User: What is the target, and how does the starting minibinder sit on it? Here are the sequences.

Target, an SGNH/GDSL hydrolase family protein from Chloroflexota, possibly a single domain of it: MILQYFINDIDIAAKSNGMQWDFAAPSVPPIADQSYLASFLFWRANYERLFHNVHDGRTEWEFYYAAYDNAYIFDIHRQEIERLIDAVEDRGARLIVLIFPNLLDPVGSVPYVDRVAQVFEARGITDILKLTDEAAARPLEERIVSPFDLHASVAFNRRIGDMLYDQFFAP

Starting binder: SREEIIREIEALEAVAAYVSALLKEAKDQIKREGSTPSREYYKSALQEIIQIAEDEIKELKGML

Computed backbone of the complex, before any changes:
């Protein structure tokens, strides 16, 4: 089994235990509602404002980092990871773990990537691939889809696939 | 129609003005609190949105 772990996977634990990352529903100006393009651009700008730079004075990533730094929330999240490991082991499956950094700031996310890796290592999982160095070795435009889609690019996913094969499946 | 083109221009101008105000706030935040990758990304995304609106407004005005 290949588990893709993202630093934002702490989101449910954080929100369920007192951290708010809510945004007000945006109000579409009435004139913009008469144009599909104008409405799309309005919603896109509000998405960028509410998720990436202005939600409660924090970016999305600053919110997730605060969740990891909260010992109570991180302990809950660690137990969620441990229950996942238990379920995989109960099935007799091999667990391979990919840990994605913050693709906007791979170096800045190192403490959180390493902390998650330690949870898996403490349970005896050794097939761990931290993607921090591979992300940091590339310009931003080579590791994300676009400025509007921060998911891993096609080229970066291809590299990850090669790394998985070479490290865990090659003879 | 001409009326539809004018309405489209007005809608895009309203949204461009709204996003320009957000861009000013984003630039002021960087000036006040410093640059981070997330803050630069946000600023860059707003600039792109404005450019899309302005390019379409220019094209629509050329159709009048």

Model: Two helices of the 64-residue binder lie against a helical stretch of the target and nearby loops. On the first helix, Leu12, Val15 and Val19 cover the target's Leu37, Ala38, Leu41, Phe42 and Ala45. On the second, Ile49 and Ile52 meet target Leu41, Tyr42 rests against target Glu48 and Arg49, and Tyr41 reaches the target's Leu104, Pro147 and Leu150. All the structures and binding effects here come from computation, not measurement.

User: What happens with Ala11His and Arg39Tyr in the binder?

Model: This candidate is predicted to bind more weakly than the parent sequence, meaning the best design so far. In the parent, Ala11 rests on target Ile31 and Arg39 grazes target Glu62. With both substitutions, no reliable pose emerges, so the contacts cannot explain the loss.

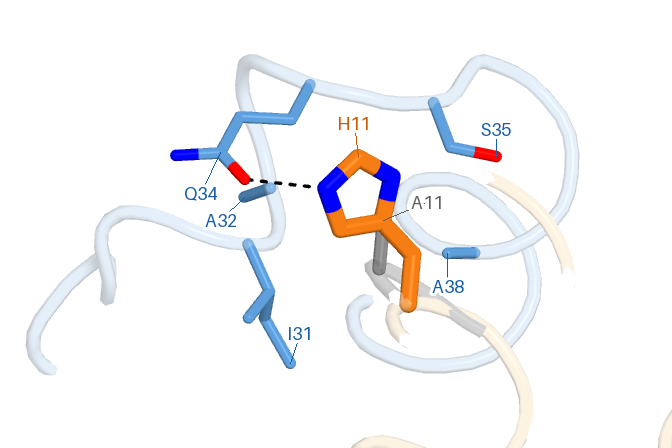
Ala11His near target Ile31, Ser35 and Ala38, with the old side chain gray, the new one orange and target residues blue. The close-ups each come from a single predicted structure, whose polar contacts are dashed; the text follows the consensus of the predictions, so the two can differ.

User: And Tyr18Glu?

Model: Predicted binding is about the same, so the parent sequence stays. The binder's tyrosine lies against target Phe42 and hydrogen-bonds to Asn46, whereas glutamate only brushes target Pro26 and Ser27. Those ring contacts look useful but seem dispensable in this background.

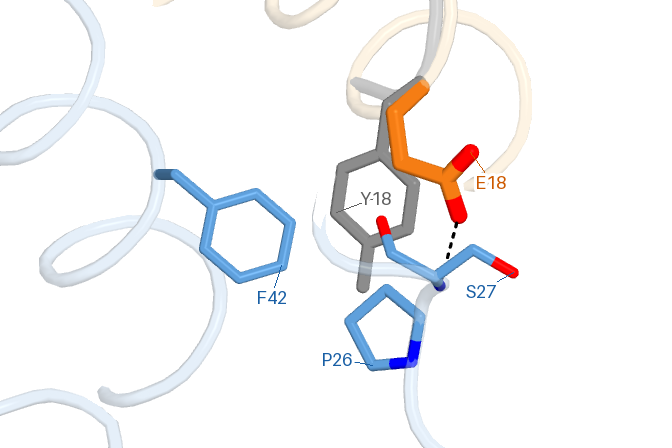
Tyr18Glu with target Pro26, Ser27 and Phe42, the old binder overlaid on the new pose.

User: What does Ala14Gly do?

Model: The calculation has no real preference, and alanine is kept. Its methyl group only skims target Ile31, and glycine makes no lasting contact, so there is little interface to lose.

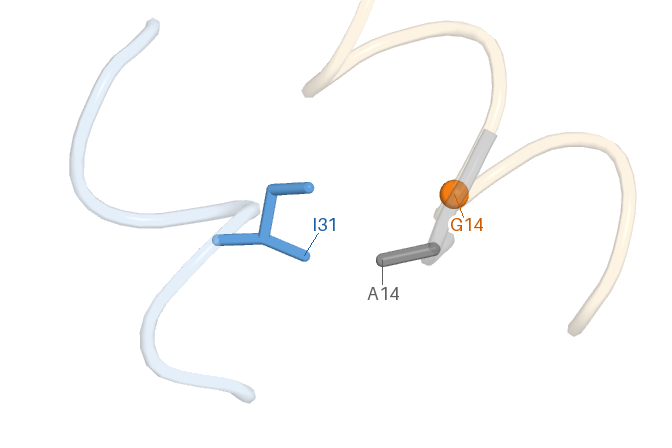
Ala14Gly beside target Ile31.

User: How about Ala45Val?

Model: It is predicted to bind more tightly and becomes the parent sequence. The binder's alanine touches target Glu48; valine keeps that contact and also reaches target Phe148. Its two extra methyl groups plausibly fill space beside the aromatic ring. Elsewhere, binder Tyr18 and Gln29 gain hydrogen bonds to target Arg49 and His52, respectively, while Tyr18 stops packing against target Asn46.

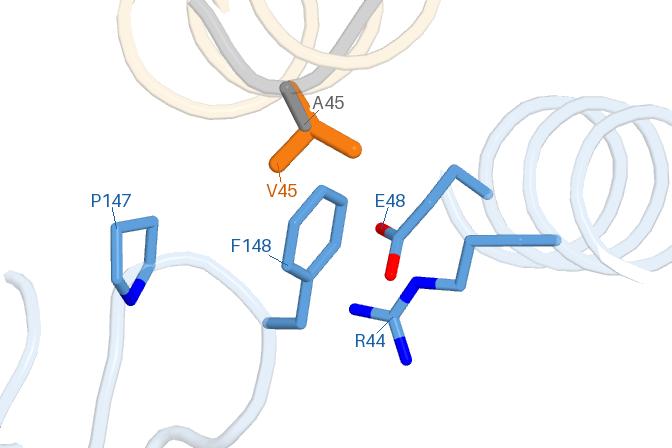
Ala45Val among target Arg44, Glu48, Pro147 and Phe148.

User: With that valine in place, what about Ala11Ile and Arg39Ser?

Model: The calculation disfavors the pair. Isoleucine turns a faint touch on target Ser35 into firmer packing, but serine gives up the contact that Arg39 now makes with target His52. The new hydrogen bonds from binder Tyr18 and Gln29 disappear too. Shortening the arginine may be the cost, though the two substitutions are not separated.

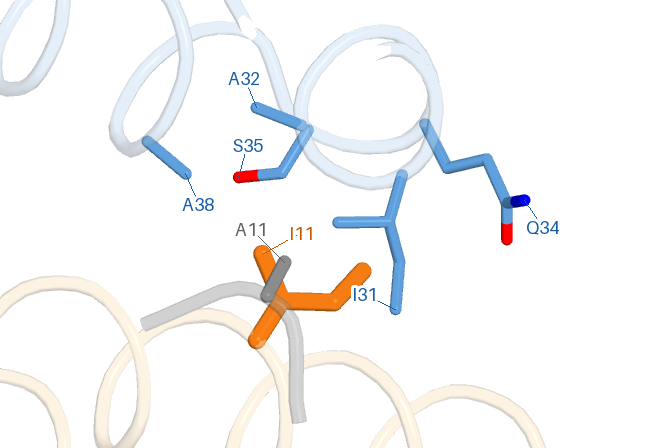
Ala11Ile near target Ile31, Ser35 and Ala38.

User: How do Pro37Thr and Ser38Asp fare?

Model: Together they are predicted to bind more weakly. Aspartate hydrogen-bonds to target Thr59, which serine merely leans on, but threonine hardly reaches target Asp105, where proline packs. Binder Val45 also loses target Phe148. Proline often suits the start of a helix, so replacing it may shift how the second helix sits. An added hydrogen bond does not guarantee a better design.

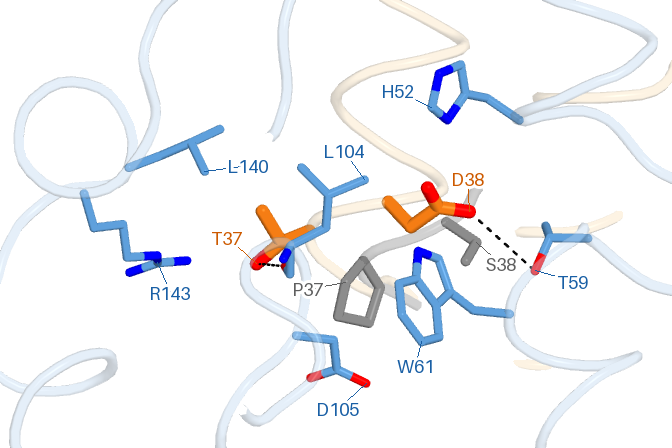
Pro37Thr and Ser38Asp near target Thr59, Trp61, Leu104 and Asp105.

User: What is the prediction for Gln29His with Pro37Asn?

Model: That candidate is strongly disfavored by the calculation. Histidine hydrogen-bonds to target Asn53 in place of glutamine's partner, His52, and asparagine keeps only a faint contact with target Asp105. Binder Ser38 leaves target Thr59, although Arg39 gains a salt bridge to target Glu62. This end of the binder appears to settle differently, and either substitution could be responsible.

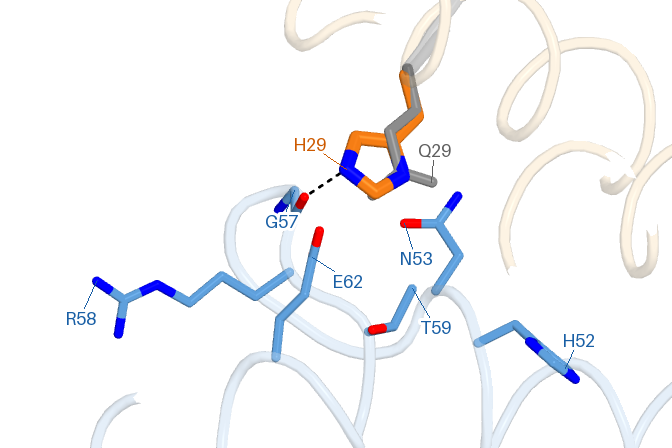
Gln29His near target His52 and Asn53, with the old binder superimposed on the new pose.

User: And Tyr41Lys on its own?

Model: Weaker binding is predicted. In the parent sequence, this tyrosine packs against target Leu104 and Leu150 and hydrogen-bonds to target Arg44 and the backbone of Pro147. Lysine holds no stable contact. The site seems to suit a ring that covers nonpolar surface while presenting a hydroxyl, and a flexible, charged chain is a poor stand-in.

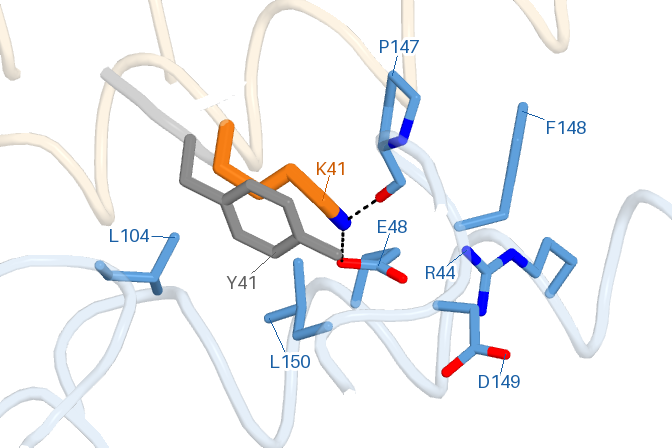
Tyr41Lys with target Arg44, Leu104, Pro147 and Leu150.

User: What comes of Val15Trp?

Model: It is predicted to bind much more weakly. The binder's valine nestles among target Ala38, Leu41 and Phe42. Tryptophan keeps Ala38 and Phe42 but trades Leu41 for Ile31, and binder Tyr18 loses its hydrogen bond to target Arg49. The large ring probably cannot fit where valine does. On a hydrophobic patch, shape matters as well as greasiness.

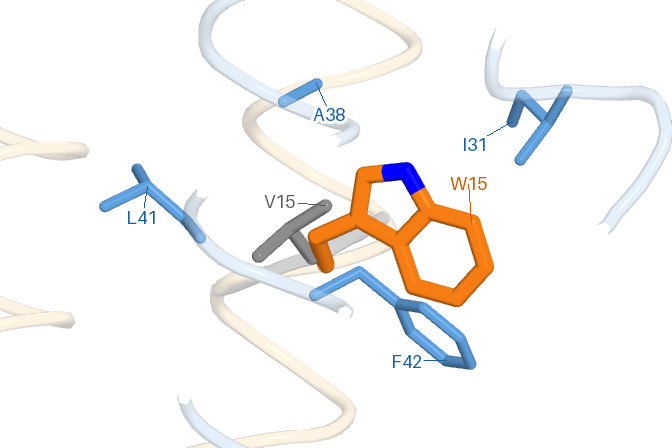
Val15Trp among target Ile31, Ala38, Leu41 and Phe42.

User: How does the calculation treat Leu12Ile with Tyr41Leu?

Model: It disfavors them. Isoleucine, which branches closer to the backbone, only grazes the target's Leu37 and Ala38, where Leu12 packs. Leucine at binder position 41 finds target His52, Leu140, Pro147 and Leu150, but cannot make either of tyrosine's hydrogen bonds. Looser packing, lost polar contacts or both could account for the result.

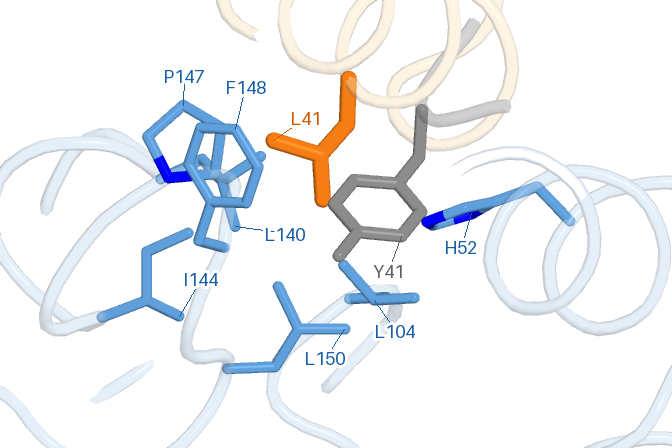
Tyr41Leu near target His52, Leu140, Pro147 and Leu150.

User: What about Ser38Leu and Arg39Ser?

Model: This candidate is also predicted to bind more weakly. Leucine reaches target Trp61 and Leu104 instead of Thr59, while serine at position 39 keeps only a trace of arginine's contact with target His52. Arg39Ser now appears in two disfavored pairs, which casts suspicion on it without isolating it.

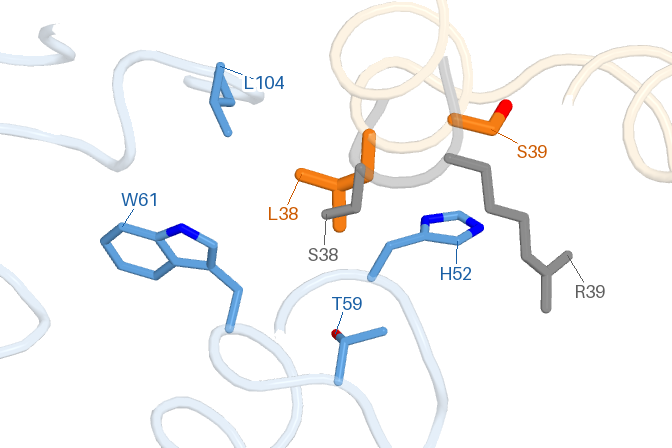
Ser38Leu and Arg39Ser with target His52, Thr59, Trp61 and Leu104.

User: And Tyr41Arg together with Tyr42Arg?

Model: The calculation disfavors this heavily, and it yields no trustworthy pose. The candidate removes Tyr41's hydrogen bonds and packing along with the ring of Tyr42, which lies against target Glu48, Arg49 and His52. Two positive charges near target Arg44 and Arg49 might also be repelled, but that is conjecture without a dependable structure.

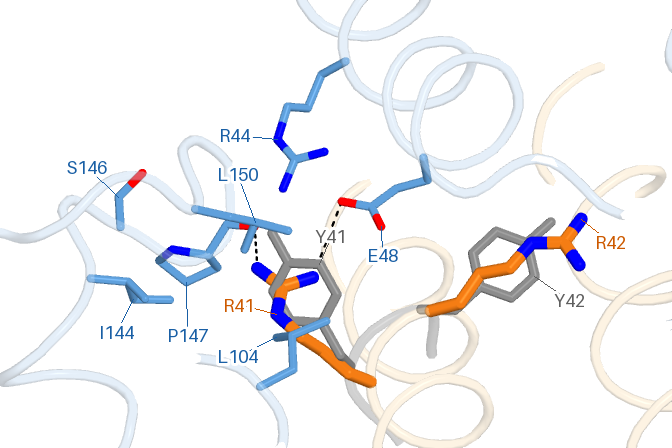
Tyr41Arg and Tyr42Arg near target Arg44, Glu48, Leu104 and Pro147.

User: What do Gln29Glu and Ser38Glu give?

Model: The pair is predicted to bind much more tightly, and both enter the parent sequence. Binder Glu29 keeps the hydrogen bond to target His52 and adds packing against it. Binder Glu38 hydrogen-bonds to target Thr59 and packs on Trp61, despite the like charge of target Glu62 nearby. Aspartate also bonds to Thr59, so glutamate's extra reach to Trp61 may matter, but neither substitution can be credited alone.

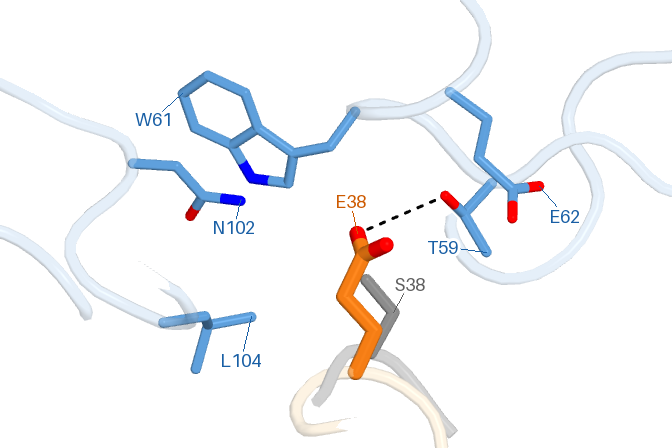
Ser38Glu beside target Thr59, Trp61 and Glu62.

User: From there, how do Leu12Phe and Leu22Gln do?

Model: They are favored by the calculation and are both carried forward. Phenylalanine keeps leucine's contacts with target Leu37 and Ala38 and extends to Ser35 and Leu41. Glutamine still lies against target Arg49, and now also packs on target Ala45 and hydrogen-bonds to its backbone. Binder Glu25 gains a salt bridge to that arginine, while Glu8 and Tyr18 lose their hydrogen bonds to target Ser35 and Arg49. Broader hydrophobic cover and a better polar match could both contribute.

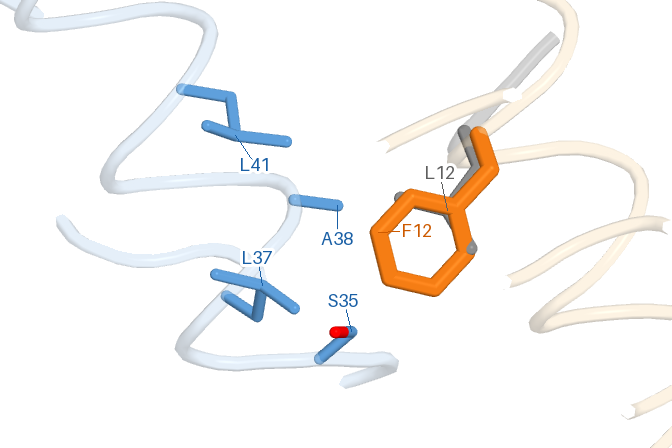
Leu12Phe against target Ser35, Leu37, Ala38 and Leu41.

User: What about Ala11Leu with Val19Thr?

Model: Predicted binding is essentially unchanged, so neither is adopted. Leucine packs against target Ala32 and Ala38, where alanine makes little contact, but binder Phe12 loses target Ser35. Threonine, similar in shape to valine, touches target Ala45 just as lightly. Both positions seem tolerant of these substitutions, unless opposite effects cancel.

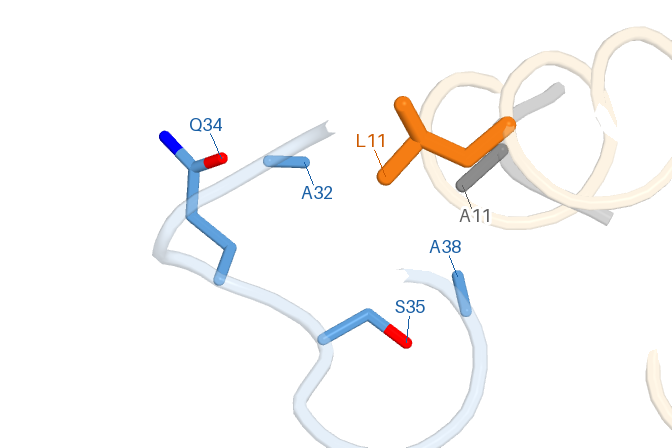
Ala11Leu near target Ala32, Gln34, Ser35 and Ala38.

User: And Gln22Met with Glu38Tyr?

Model: Far weaker binding is predicted. Methionine retains the packing on target Ala45 and Arg49 but cannot replace glutamine's hydrogen bond to the backbone. Tyrosine keeps target Trp61, adds Leu104, and hydrogen-bonds to target Asn102 instead of Thr59. Binder Glu29 also stops packing on target His52. The original polar pairings may be worth more than the added nonpolar surface.

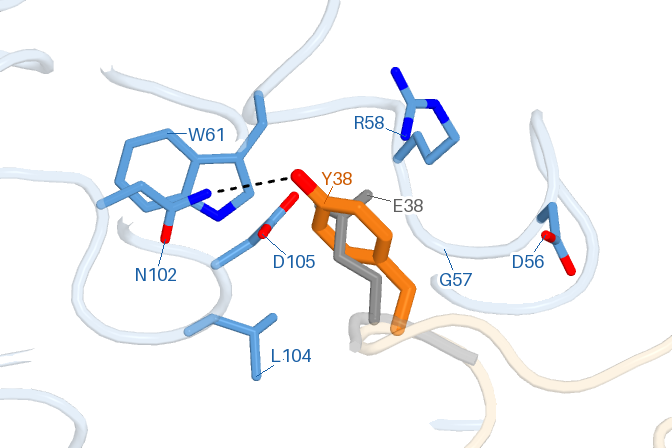
Glu38Tyr near target Trp61, Asn102 and Leu104.

User: What does Arg39Ala do by itself?

Model: It is strongly disfavored by the calculation. The contacts do not explain this, since in the current parent sequence arginine only brushes target His52, and so does alanine. The arginine might offset the negative charge of binder Glu38 and target Glu62, or steady the binder's own structure. Either way, a residue with little visible contact can matter greatly to the prediction.

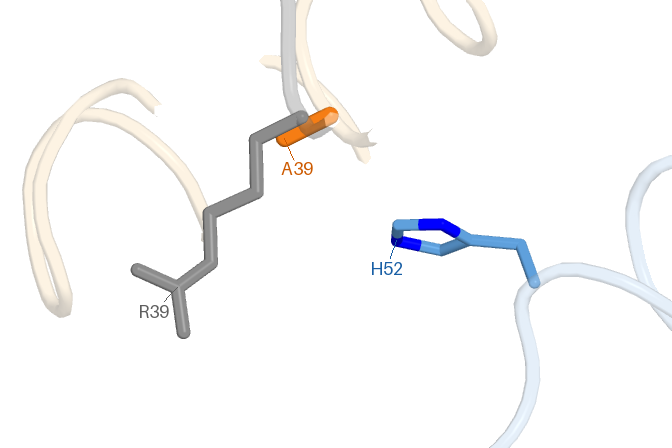
Arg39Ala beside target His52.

User: How about Glu38Leu and Arg39Leu?

Model: This candidate is predicted to bind much more weakly. Leu38 packs against target Trp61 and Leu104 and removes the like-charge pairing with Glu62, but loses the hydrogen bond to Thr59. Leu39, like arginine, scarcely meets target His52. Since replacing Arg39 with alanine is already very costly, the effect of Leu38 itself remains uncertain.

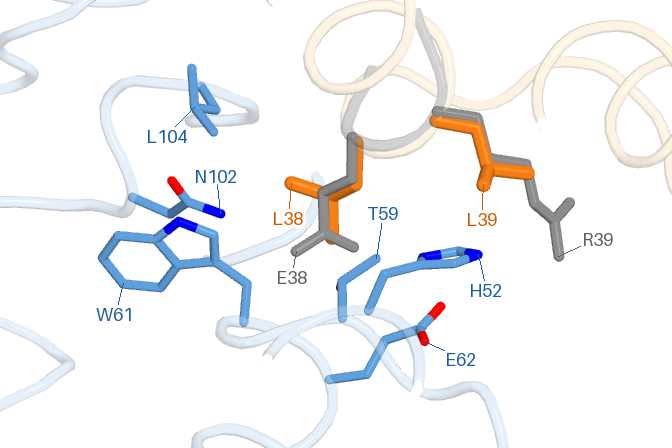
Glu38Leu and Arg39Leu with target His52, Thr59, Trp61, Glu62 and Leu104.

User: Which design comes out best overall?

Model: The one carrying Leu12Phe, Leu22Gln, Gln29Glu, Ser38Glu and Ala45Val. It is predicted to bind much more tightly than the start, and its interface is modelled with confidence.

Final binder: SREEIIREIEAFEAVAAYVSAQLKEAKDEIKREGSTPEREYYKSVLQEIIQIAEDEIKELKGML

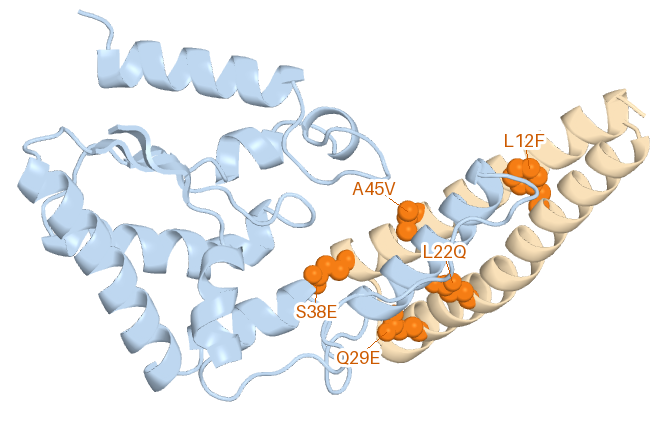
The whole final complex, with the target pale blue, the binder pale orange and side chains that differ from the start as orange spheres.

User: So what does this target want from a binder?

Model: The predictions favor well-fitted nonpolar side chains over the target's Leu37, Ala38 and Leu41: phenylalanine at binder position 12 and a compact valine at 15, with Ile49 and Ile52 alongside. Valine at 45 reaches target Phe148. Tyrosine at 41 combines packing on target Leu104 and Leu150 with hydrogen bonds to Arg44 and the Pro147 backbone, while Tyr42 covers target Glu48, Arg49 and His52.

Around that core, they favor polar side chains with specific partners: binder Gln22 for the backbone of target Ala45, Glu29 for target His52, and Glu38 for target Thr59 and Trp61. These three, like Phe12, arrive in paired substitutions, so their separate worth is unknown. Binder Arg39 is worth keeping despite its sparse contacts, and probably Pro37 too. Positions 11, 14, 18 and 19 look more forgiving.

The calculations argue against tryptophan's bulk at 15, a positive charge in place of Tyr41, replacing Arg39, and trading away the hydrogen bonds at 22, 38 and 41 for more nonpolar contact.